Biochemist: How does the starting design, a 90-residue minibinder, sit on the ferric uptake regulation protein from Bacteroidales?

Target: MKAYDRLLAHNIKPSMQRIAIMGYLMDNRTHPSVDEIYTALSPSMPTLSKTTVYNTLKLFSEQGVASMLTIDDRNTNFDADTSPHAHFFCKKCGRIYDLDCPDFMKESESREIDDHQAMEVHLYYKGICKNCLRKDI

Binder: SISKNAAASLQILIDRMNALEDRGPKGLSEDPDFQEFLRLFFQVLKMIRALRIERGTTRIDMSDPDDAELVRKLKRMQENLDRLIEKANQ

Computed backbone of the complex, before any changes:
């Protein structure tokens, strides 16, 4: 139910494939790429194409129901959590983690910066994650 | 077969969807039967994924009659769900 209502609230006409992709994002906080979402859903939705997944995620980002993350140079990743927060990308394992963010990102209003209207702010950290540091020991 | 079991599960969902449609015009967001349908829908998707991974294939072989039937059921479910949603939002 959450996926259906969430699509409606963001002016996205629900469909079986859109509901399935939205539900996957909401249930999986792993910041998946297009390929990961397609690989996860295609066994149970063999009529789904990778092109449909990409176009759906692009629509979700444009309508604000999901966030597009450009933190990984090789992939575009997606996050159903559109609340203000920061991300950490591990250069060793490629995993993306959620982080709490500085107070300036917690403000919900648009901000003016150098006479521009800023509509979103992204804070990305990149390095070696705690799990990879443990494996090195 | 895995595909045959999945197709049977999809038929149950199709039957629930037809019952929802037969009740006439009613908003879906607050409908407990539609809420339960969506819950079952996601459970069936997860089950199919798990079963196909256990079988060691994520690919459809249309020459396999059970795979062909699964694809037909998925197309039918997609068409029926999209029709139900369209009617509910008119």
């Amino acid at each position: 139910m959450k996926a259906y209502d969430r699509l409606l609230a963001h002016n996205i006409k629900p469909s079986m494939q859109r509901i399935a992709i939205m539900g996957y994002l909401m249930d999986n906080r792993t910041h998946p790429s297009v390929d990961e979402i397609y690989t996860a859903l295609s066994p149970s939705m063999p009529t789904l194409s990778k092109t449909t997944v990409y176009n759906t995620l692009k629509l979700f980002s444009e309508q604000g129901v999901a966030s597009m993350l450009t933190i990984d140079d090789r992939n575009t990743n997606f996050d159903a959590d559109t609340s203000p927060h920061a991300h950490f990308f591990c250069k060793k394992c490629g995993r993306i983690y959620d982080l709490d963010c500085p107070d300036f990102m917690k403000e919900s209003e648009s901000r003016e910066i150098d006479d521009h209207q800023a509509m979103e702010v992204h804070l990305y950290y990149k390095g070696i994650c705690k799990n990879c540091l443990r494996k090195d020991i | 077969s895995i595909s045959k079991n999945a197709a049977a599960s999809l038929q149950i969902l199709i039957d629930r969807m037809n019952a929802l449609e037969d009740r006439g015009p009613k908003g879906l967001s607050e409908d407990p039967d539609f809420q339960e349908f969506l819950r079952l829908f996601f459970q069936v998707l997860k089950m199919i994924r798990a079963l196909r991974i256990e079988r060691g294939t994520t690919r459809i072989d249309m020459s396999d009659p059970d795979d062909a039937e699964l694809v037909r059921k998925l197309k039918r479910m997609q068409e029926n769900l999209d029709r139900l949603i369209e009617k509910a939002n008119q």

Structural biologist: Every structure and binding effect here is computed, not measured. The binder docks through helices 2 and 3. Its Phe41, Met77, Gln78 and Leu81 surround target Met16, while its Leu28, Phe34, Leu38 and Ile85 gather around target Tyr4. The far end of helix 2 lies against target Pro43 and Ser44. Each trial builds on the template, the best design so far.

Biochemist: Would S29Y, L45Y and R49L together compromise the hold?

Structural biologist: Yes, severely, the prediction suggests. In the template, binder Ser29 hydrogen-bonds to target Asp5, Leu45 rests against target Ser44 and Met45, and Arg49 bonds to the backbone of target Ala40. The variant cannot be placed reliably, and no single change can be blamed.

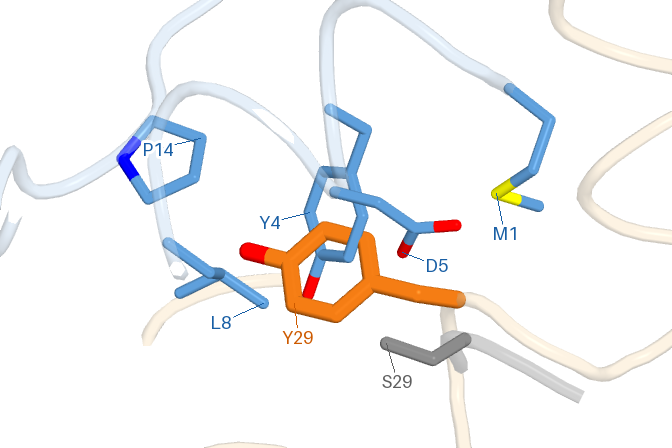
S29Y overlaid on the template pose near target Tyr4 and Asp5, with the old side chain gray, the new one orange and target residues blue. Throughout, dashed lines are the polar contacts of just the one model drawn; a bond that most other predictions lack is treated as absent in the text.

Biochemist: Would skipping R52Y mean missing a better binder?

Structural biologist: No, predicted binding is about the same. Binder Tyr52 still leans on target Pro43 but gives up arginine's hydrogen bond to that backbone. Ring-against-ring packing may compensate. The template stays.

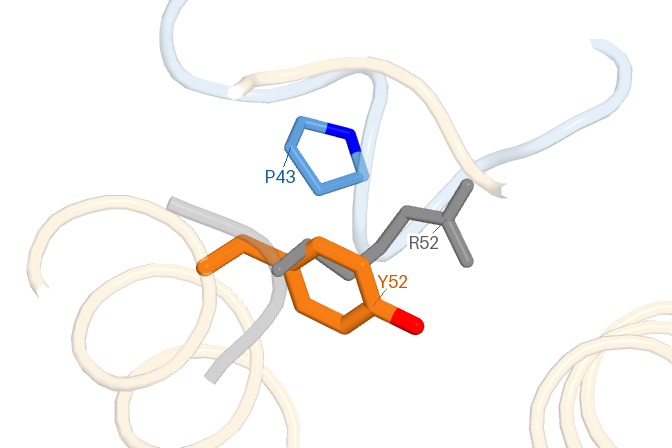
R52Y beside target Pro43.

Biochemist: Do L28E, F34T and I85F strengthen or weaken the complex?

Structural biologist: They greatly weaken the modelled complex. All three original residues touch target Tyr4. Binder Glu28 and Thr34 make no lasting contact, and Phe85 keeps only target Pro14. Stripping the hydrophobic cover from that tyrosine is a plausible cause.

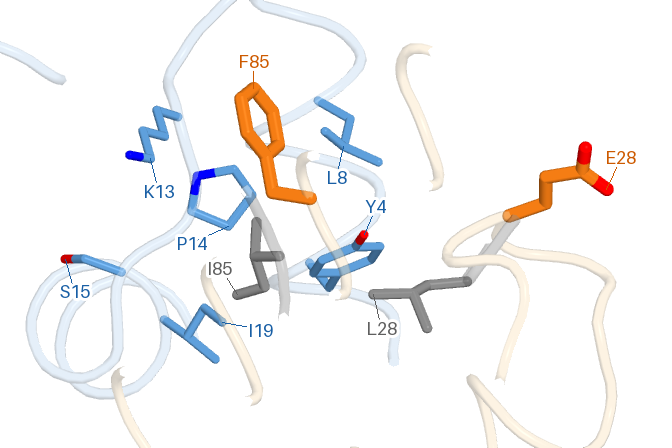
I85F and L28E near target Tyr4, Leu8 and Pro14.

Biochemist: Briefly: Q35F, R49M and I85Y, and binding?

Structural biologist: Predicted binding is badly impaired. In the template, binder Gln35 touches target Met1, Arg49 bonds to target Ala40, and Ile85 meets target Tyr4 and Pro14. No dependable pose emerges to show what the replacements do.

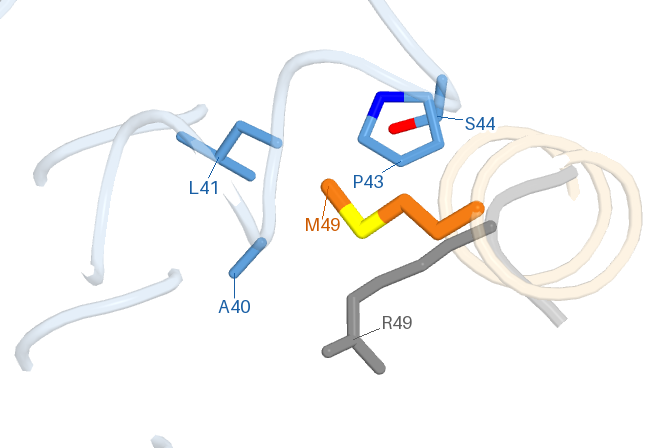
R49M overlaid on the template pose near target Ala40 and Pro43.

Biochemist: Would E21F, D66Y and Q78E loosen the hold?

Structural biologist: Yes, it is expected to loosen. Binder positions 21 and 66 have no stable contact before or after. Glu78, like glutamine, touches target Met16, and it adds hydrogen bonds to target Gln17 and Thr47, while binder Leu45 loses its backbone bond to target Ser44. These contacts don't clearly explain the decline.

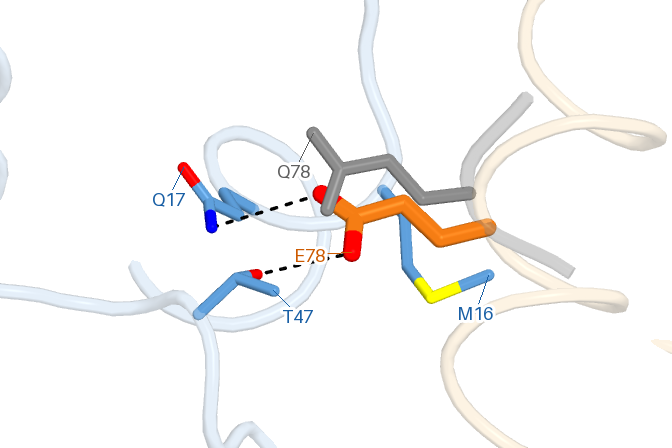
Q78E among target Met16, Gln17 and Thr47.

Biochemist: Would leaving out Q78N mean missing a better binder?

Structural biologist: Yes, keep it; it is predicted to bind better. Where glutamine simply rests against target Met16 and Gln17, binder Asn78 hydrogen-bonds to Gln17 and the Met16 backbone, though binder Asp82 loses its bond to that backbone. The shorter amide may fit these partners better. This becomes the template.

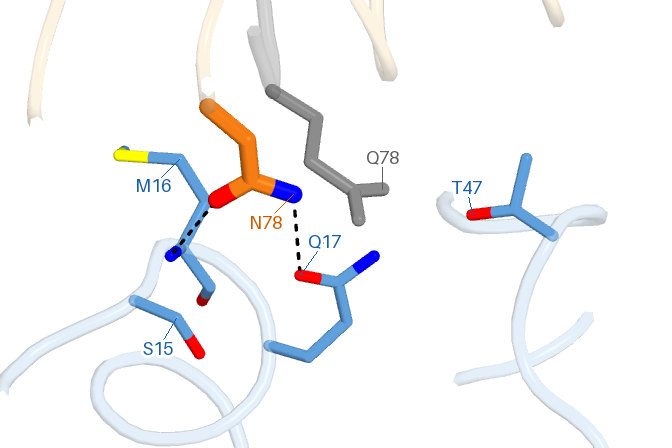
Q78N among target Ser15, Met16, Gln17 and Thr47.

Biochemist: Do A19R, R52H and N78E strengthen or weaken the complex?

Structural biologist: They weaken it in the prediction. Binder position 19 stays off the target, and His52 touches target Pro43 without arginine's hydrogen bond. Glu78 bonds to target Gln17 and Thr47 but not the Met16 backbone. Both trials with Glu78 decline, though neither isolates it.

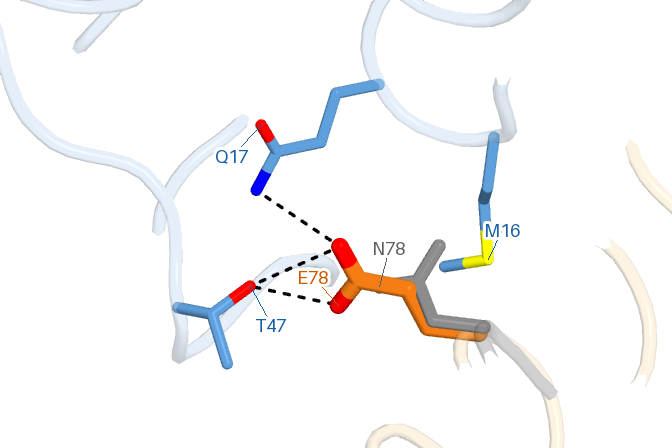
N78E near target Met16, Gln17 and Thr47, with the old binder overlaid on the new pose.

Biochemist: Briefly: I85L and binding?

Structural biologist: Computed binding falls sharply. Binder Ile85 touches only target Pro14 in this template, whereas leucine also reaches Tyr4 and Ser15. Yet binder Leu28, Phe34 and Leu38 lose target Tyr4, Met1 and Ile19, respectively. The different branching may unsettle the surrounding packing.

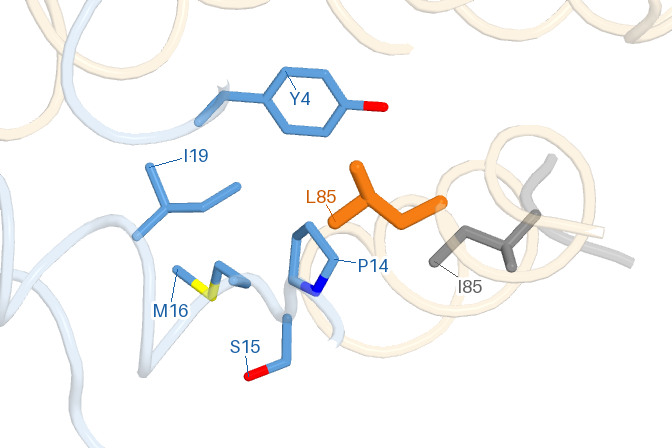
I85L near target Tyr4, Pro14 and Ser15, with the old binder overlaid on the new pose.

Biochemist: Would E21F alone compromise the hold?

Structural biologist: Unlikely; the predicted hold hardly moves. Neither glutamate nor phenylalanine engages the target in this pose, and the template stays.

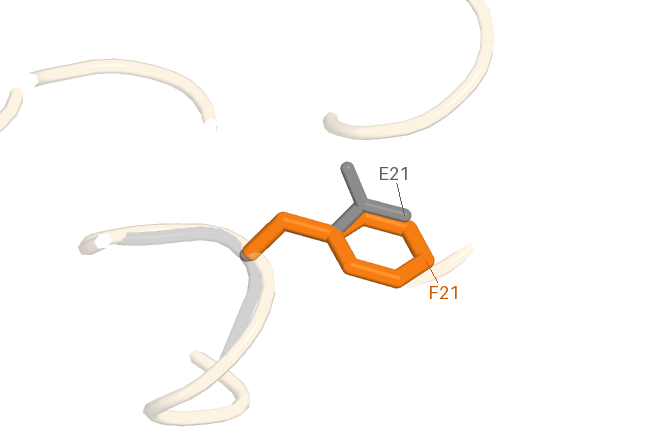
E21F, with no target residue close enough to draw.

Biochemist: Would passing over F42L, R49G and R52M cost me a better binder?

Structural biologist: No, drop them; predicted binding declines steeply, with no trustworthy pose. In the template, binder Phe42 covers target Ile19 and Gly23, and the arginines bond to the backbones of target Ala40 and Pro43. Glycine might also destabilize helix 2, but the effects can't be separated.

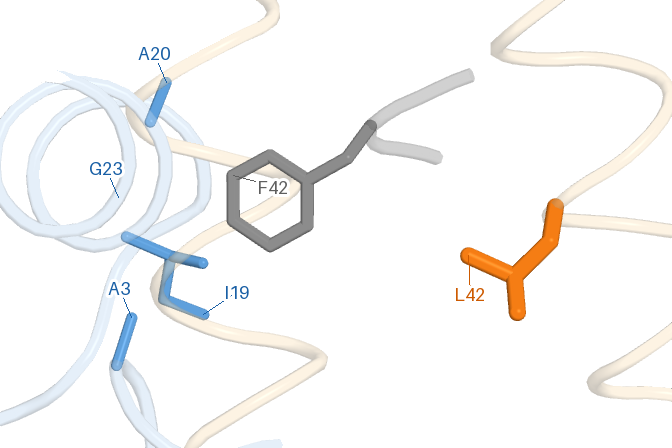
F42L overlaid on the template pose near target Ile19, Ala20 and Gly23.

Biochemist: Do E21F, R23M and R52Y strengthen or weaken the complex?

Structural biologist: They strengthen the modelled complex, and all three enter the template. The pose shifts: binder position 21, formerly out of contact, now nestles a phenylalanine among target Tyr4, Pro14, Ser15, Met16 and Ile19. Also on helix 1, Ala7 reaches target Ser44 and Pro46, and Gln11 bonds to target Thr47. Binder position 23 remains out of contact, and Tyr52 keeps target Pro43 without the hydrogen bond. E21F and R52Y each do little alone, and R23M is never isolated, so the credit goes to the set.

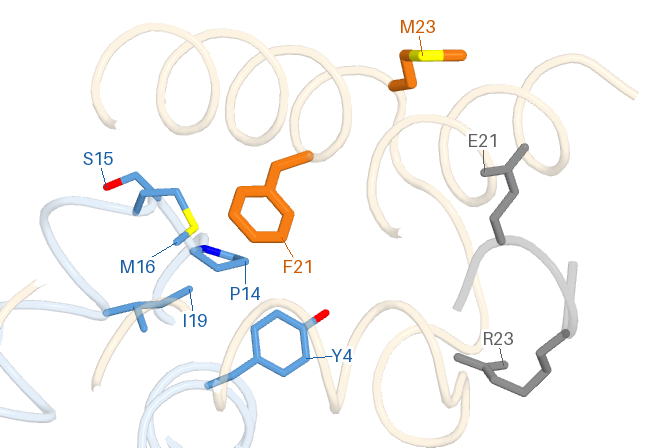
E21F and R23M with target Tyr4, Pro14, Met16 and Ile19, the old binder overlaid on the new pose.

Biochemist: Briefly: F21L and binding?

Structural biologist: It impairs predicted binding. Binder Leu21 holds none of phenylalanine's contacts, the pose shifts, and binder Ala7 and Gln11 lose their new partners. The larger aromatic side chain seems to anchor helix 1 in the template's arrangement.

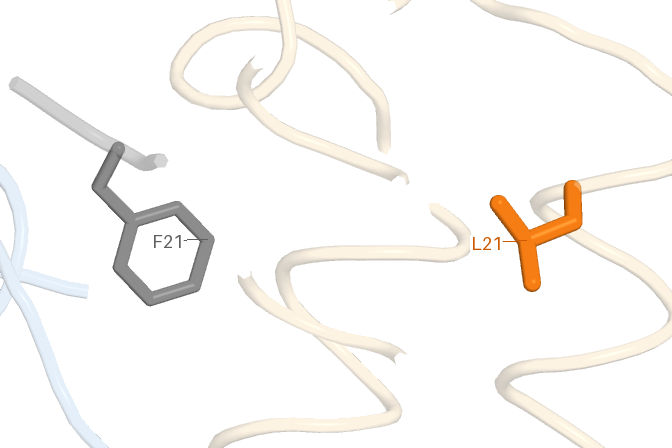
F21L, with the old binder overlaid on the new pose and no target residue close enough to draw.

Biochemist: Would L28K, S29R and F41Y compromise the hold?

Structural biologist: Yes, a large loss is predicted. Binder Arg29 replaces serine's hydrogen bond to target Asp5 with a salt bridge and touches target Met1 and Tyr4. But Lys28 loses leucine's contact with that tyrosine, and Tyr41 keeps target Met16 while losing Ala20. The pose shifts and helix 1 contacts go. Added polarity at hydrophobic positions may outweigh the salt bridge.

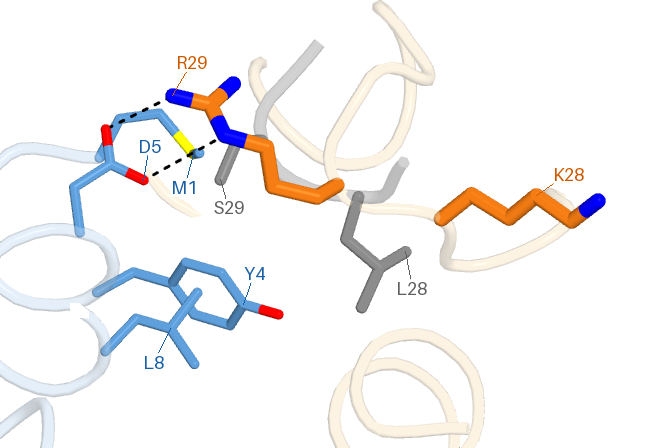
S29R and L28K near target Met1, Tyr4, Asp5 and Leu8.

Biochemist: Would omitting R39A mean missing a better binder?

Structural biologist: No, it is expected to bind about equally. Neither side chain makes lasting contact with the target. Binder Arg49 loses a backbone hydrogen bond to target Ser44, apparently at little cost. The template stays.

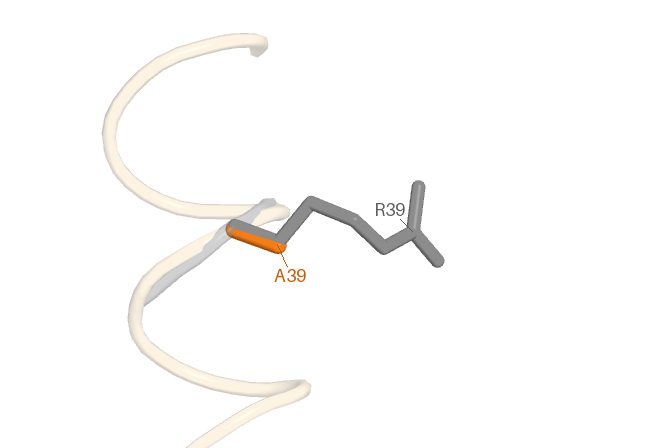
R39A, with no target residue close enough to draw.

Biochemist: Do I12T, L13I and R39A strengthen or weaken the complex?

Structural biologist: Neither, by the prediction, so they aren't kept. These positions are off the interface before and after. Binder Leu38 loses target Met16, and the Arg49 backbone bond goes again, without evident penalty.

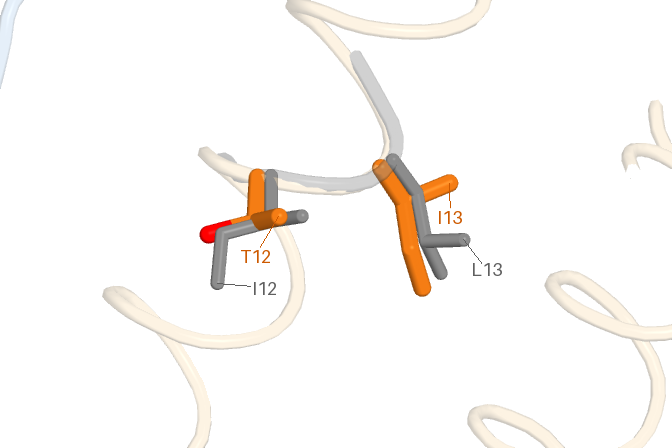
I12T and L13I, with no target residue close enough to draw.

Biochemist: Briefly: Y52F and binding?

Structural biologist: Essentially no predicted effect. Either ring rests on target Pro43, suggesting that the hydroxyl is dispensable. The template keeps Tyr52.

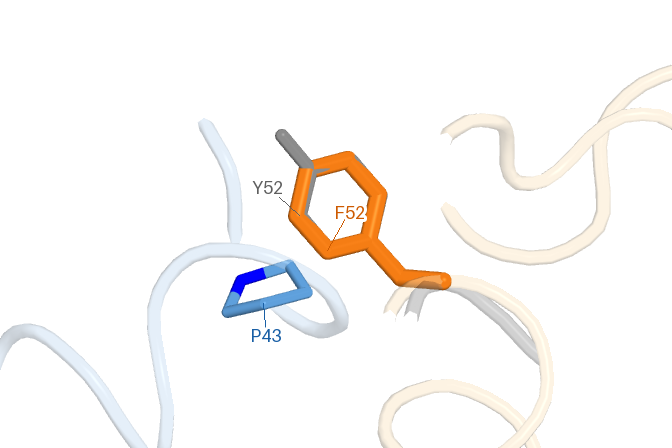
Y52F beside target Pro43.

Biochemist: Would G27N, Y52H and D82N compromise the hold?

Structural biologist: Unlikely; the computed hold is about the same. Binder Asn27 gains a contact with target Leu8, His52 retains target Pro43, and position 82 stays unengaged. The template is unchanged.

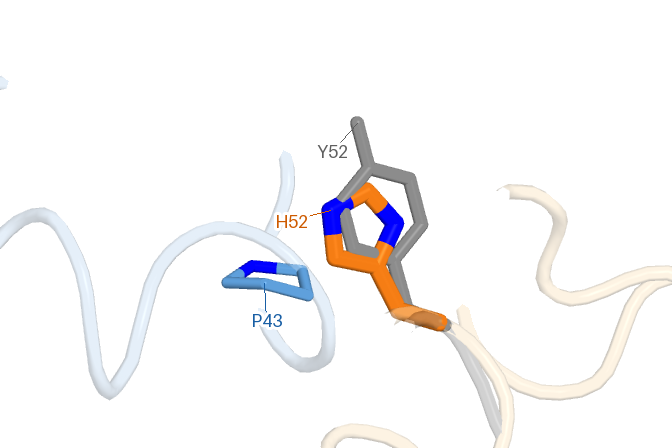
Y52H beside target Pro43.

Biochemist: Which design is best overall?

Structural biologist: The one carrying E21F, R23M, R52Y and Q78N, predicted to bind far better than the start.

Final design: SISKNAAASLQILIDRMNALFDMGPKGLSEDPDFQEFLRLFFQVLKMIRALYIERGTTRIDMSDPDDAELVRKLKRMNENLDRLIEKANQ

Its confidently modelled interface uses helices 1 and 2 and the loop between them. Helix 3, including Asn78, no longer makes steady contact; binder Asn18 now bonds to target Gln17 and the Met16 backbone.

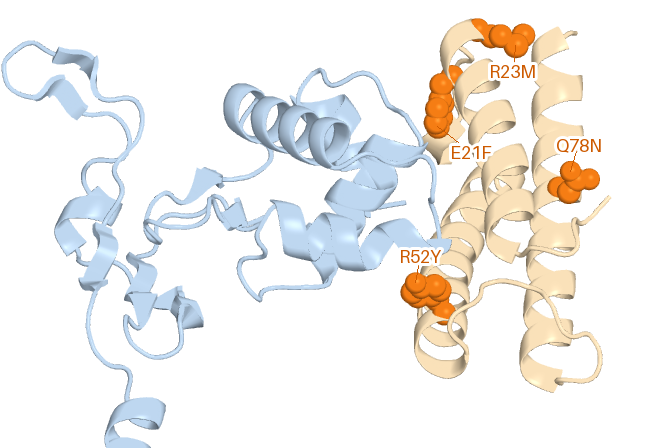
The final complex, with the target pale blue, the binder pale orange and side chains that differ from the start as orange spheres.

Biochemist: So what does this target want from a binder?

Structural biologist: The predictions favor hydrophobic cover over target Tyr4, Met16 and Ile19, supplied by an aromatic binder Phe21 alongside Leu28, Phe34, Leu38, Phe41 and Phe42. Both improved designs put an asparagine by target Met16 and Gln17. Around the edge, binder Gln11 and Ser29 hydrogen-bond to target Thr47 and Asp5, and binder Asp22 and Lys46 form salt bridges with target Lys13 and Asp27, though none is tested alone. Target Pro43 accepts several side chains at binder position 52.

The predictions disfavor leucine at binder position 21, and at 85 while helix 3 is docked. Combinations that make Leu28, Phe34 or Phe41 more polar, or replace Arg49, also fare badly. Above all, they favor keeping the hydrophobic patch covered over adding contacts at its expense.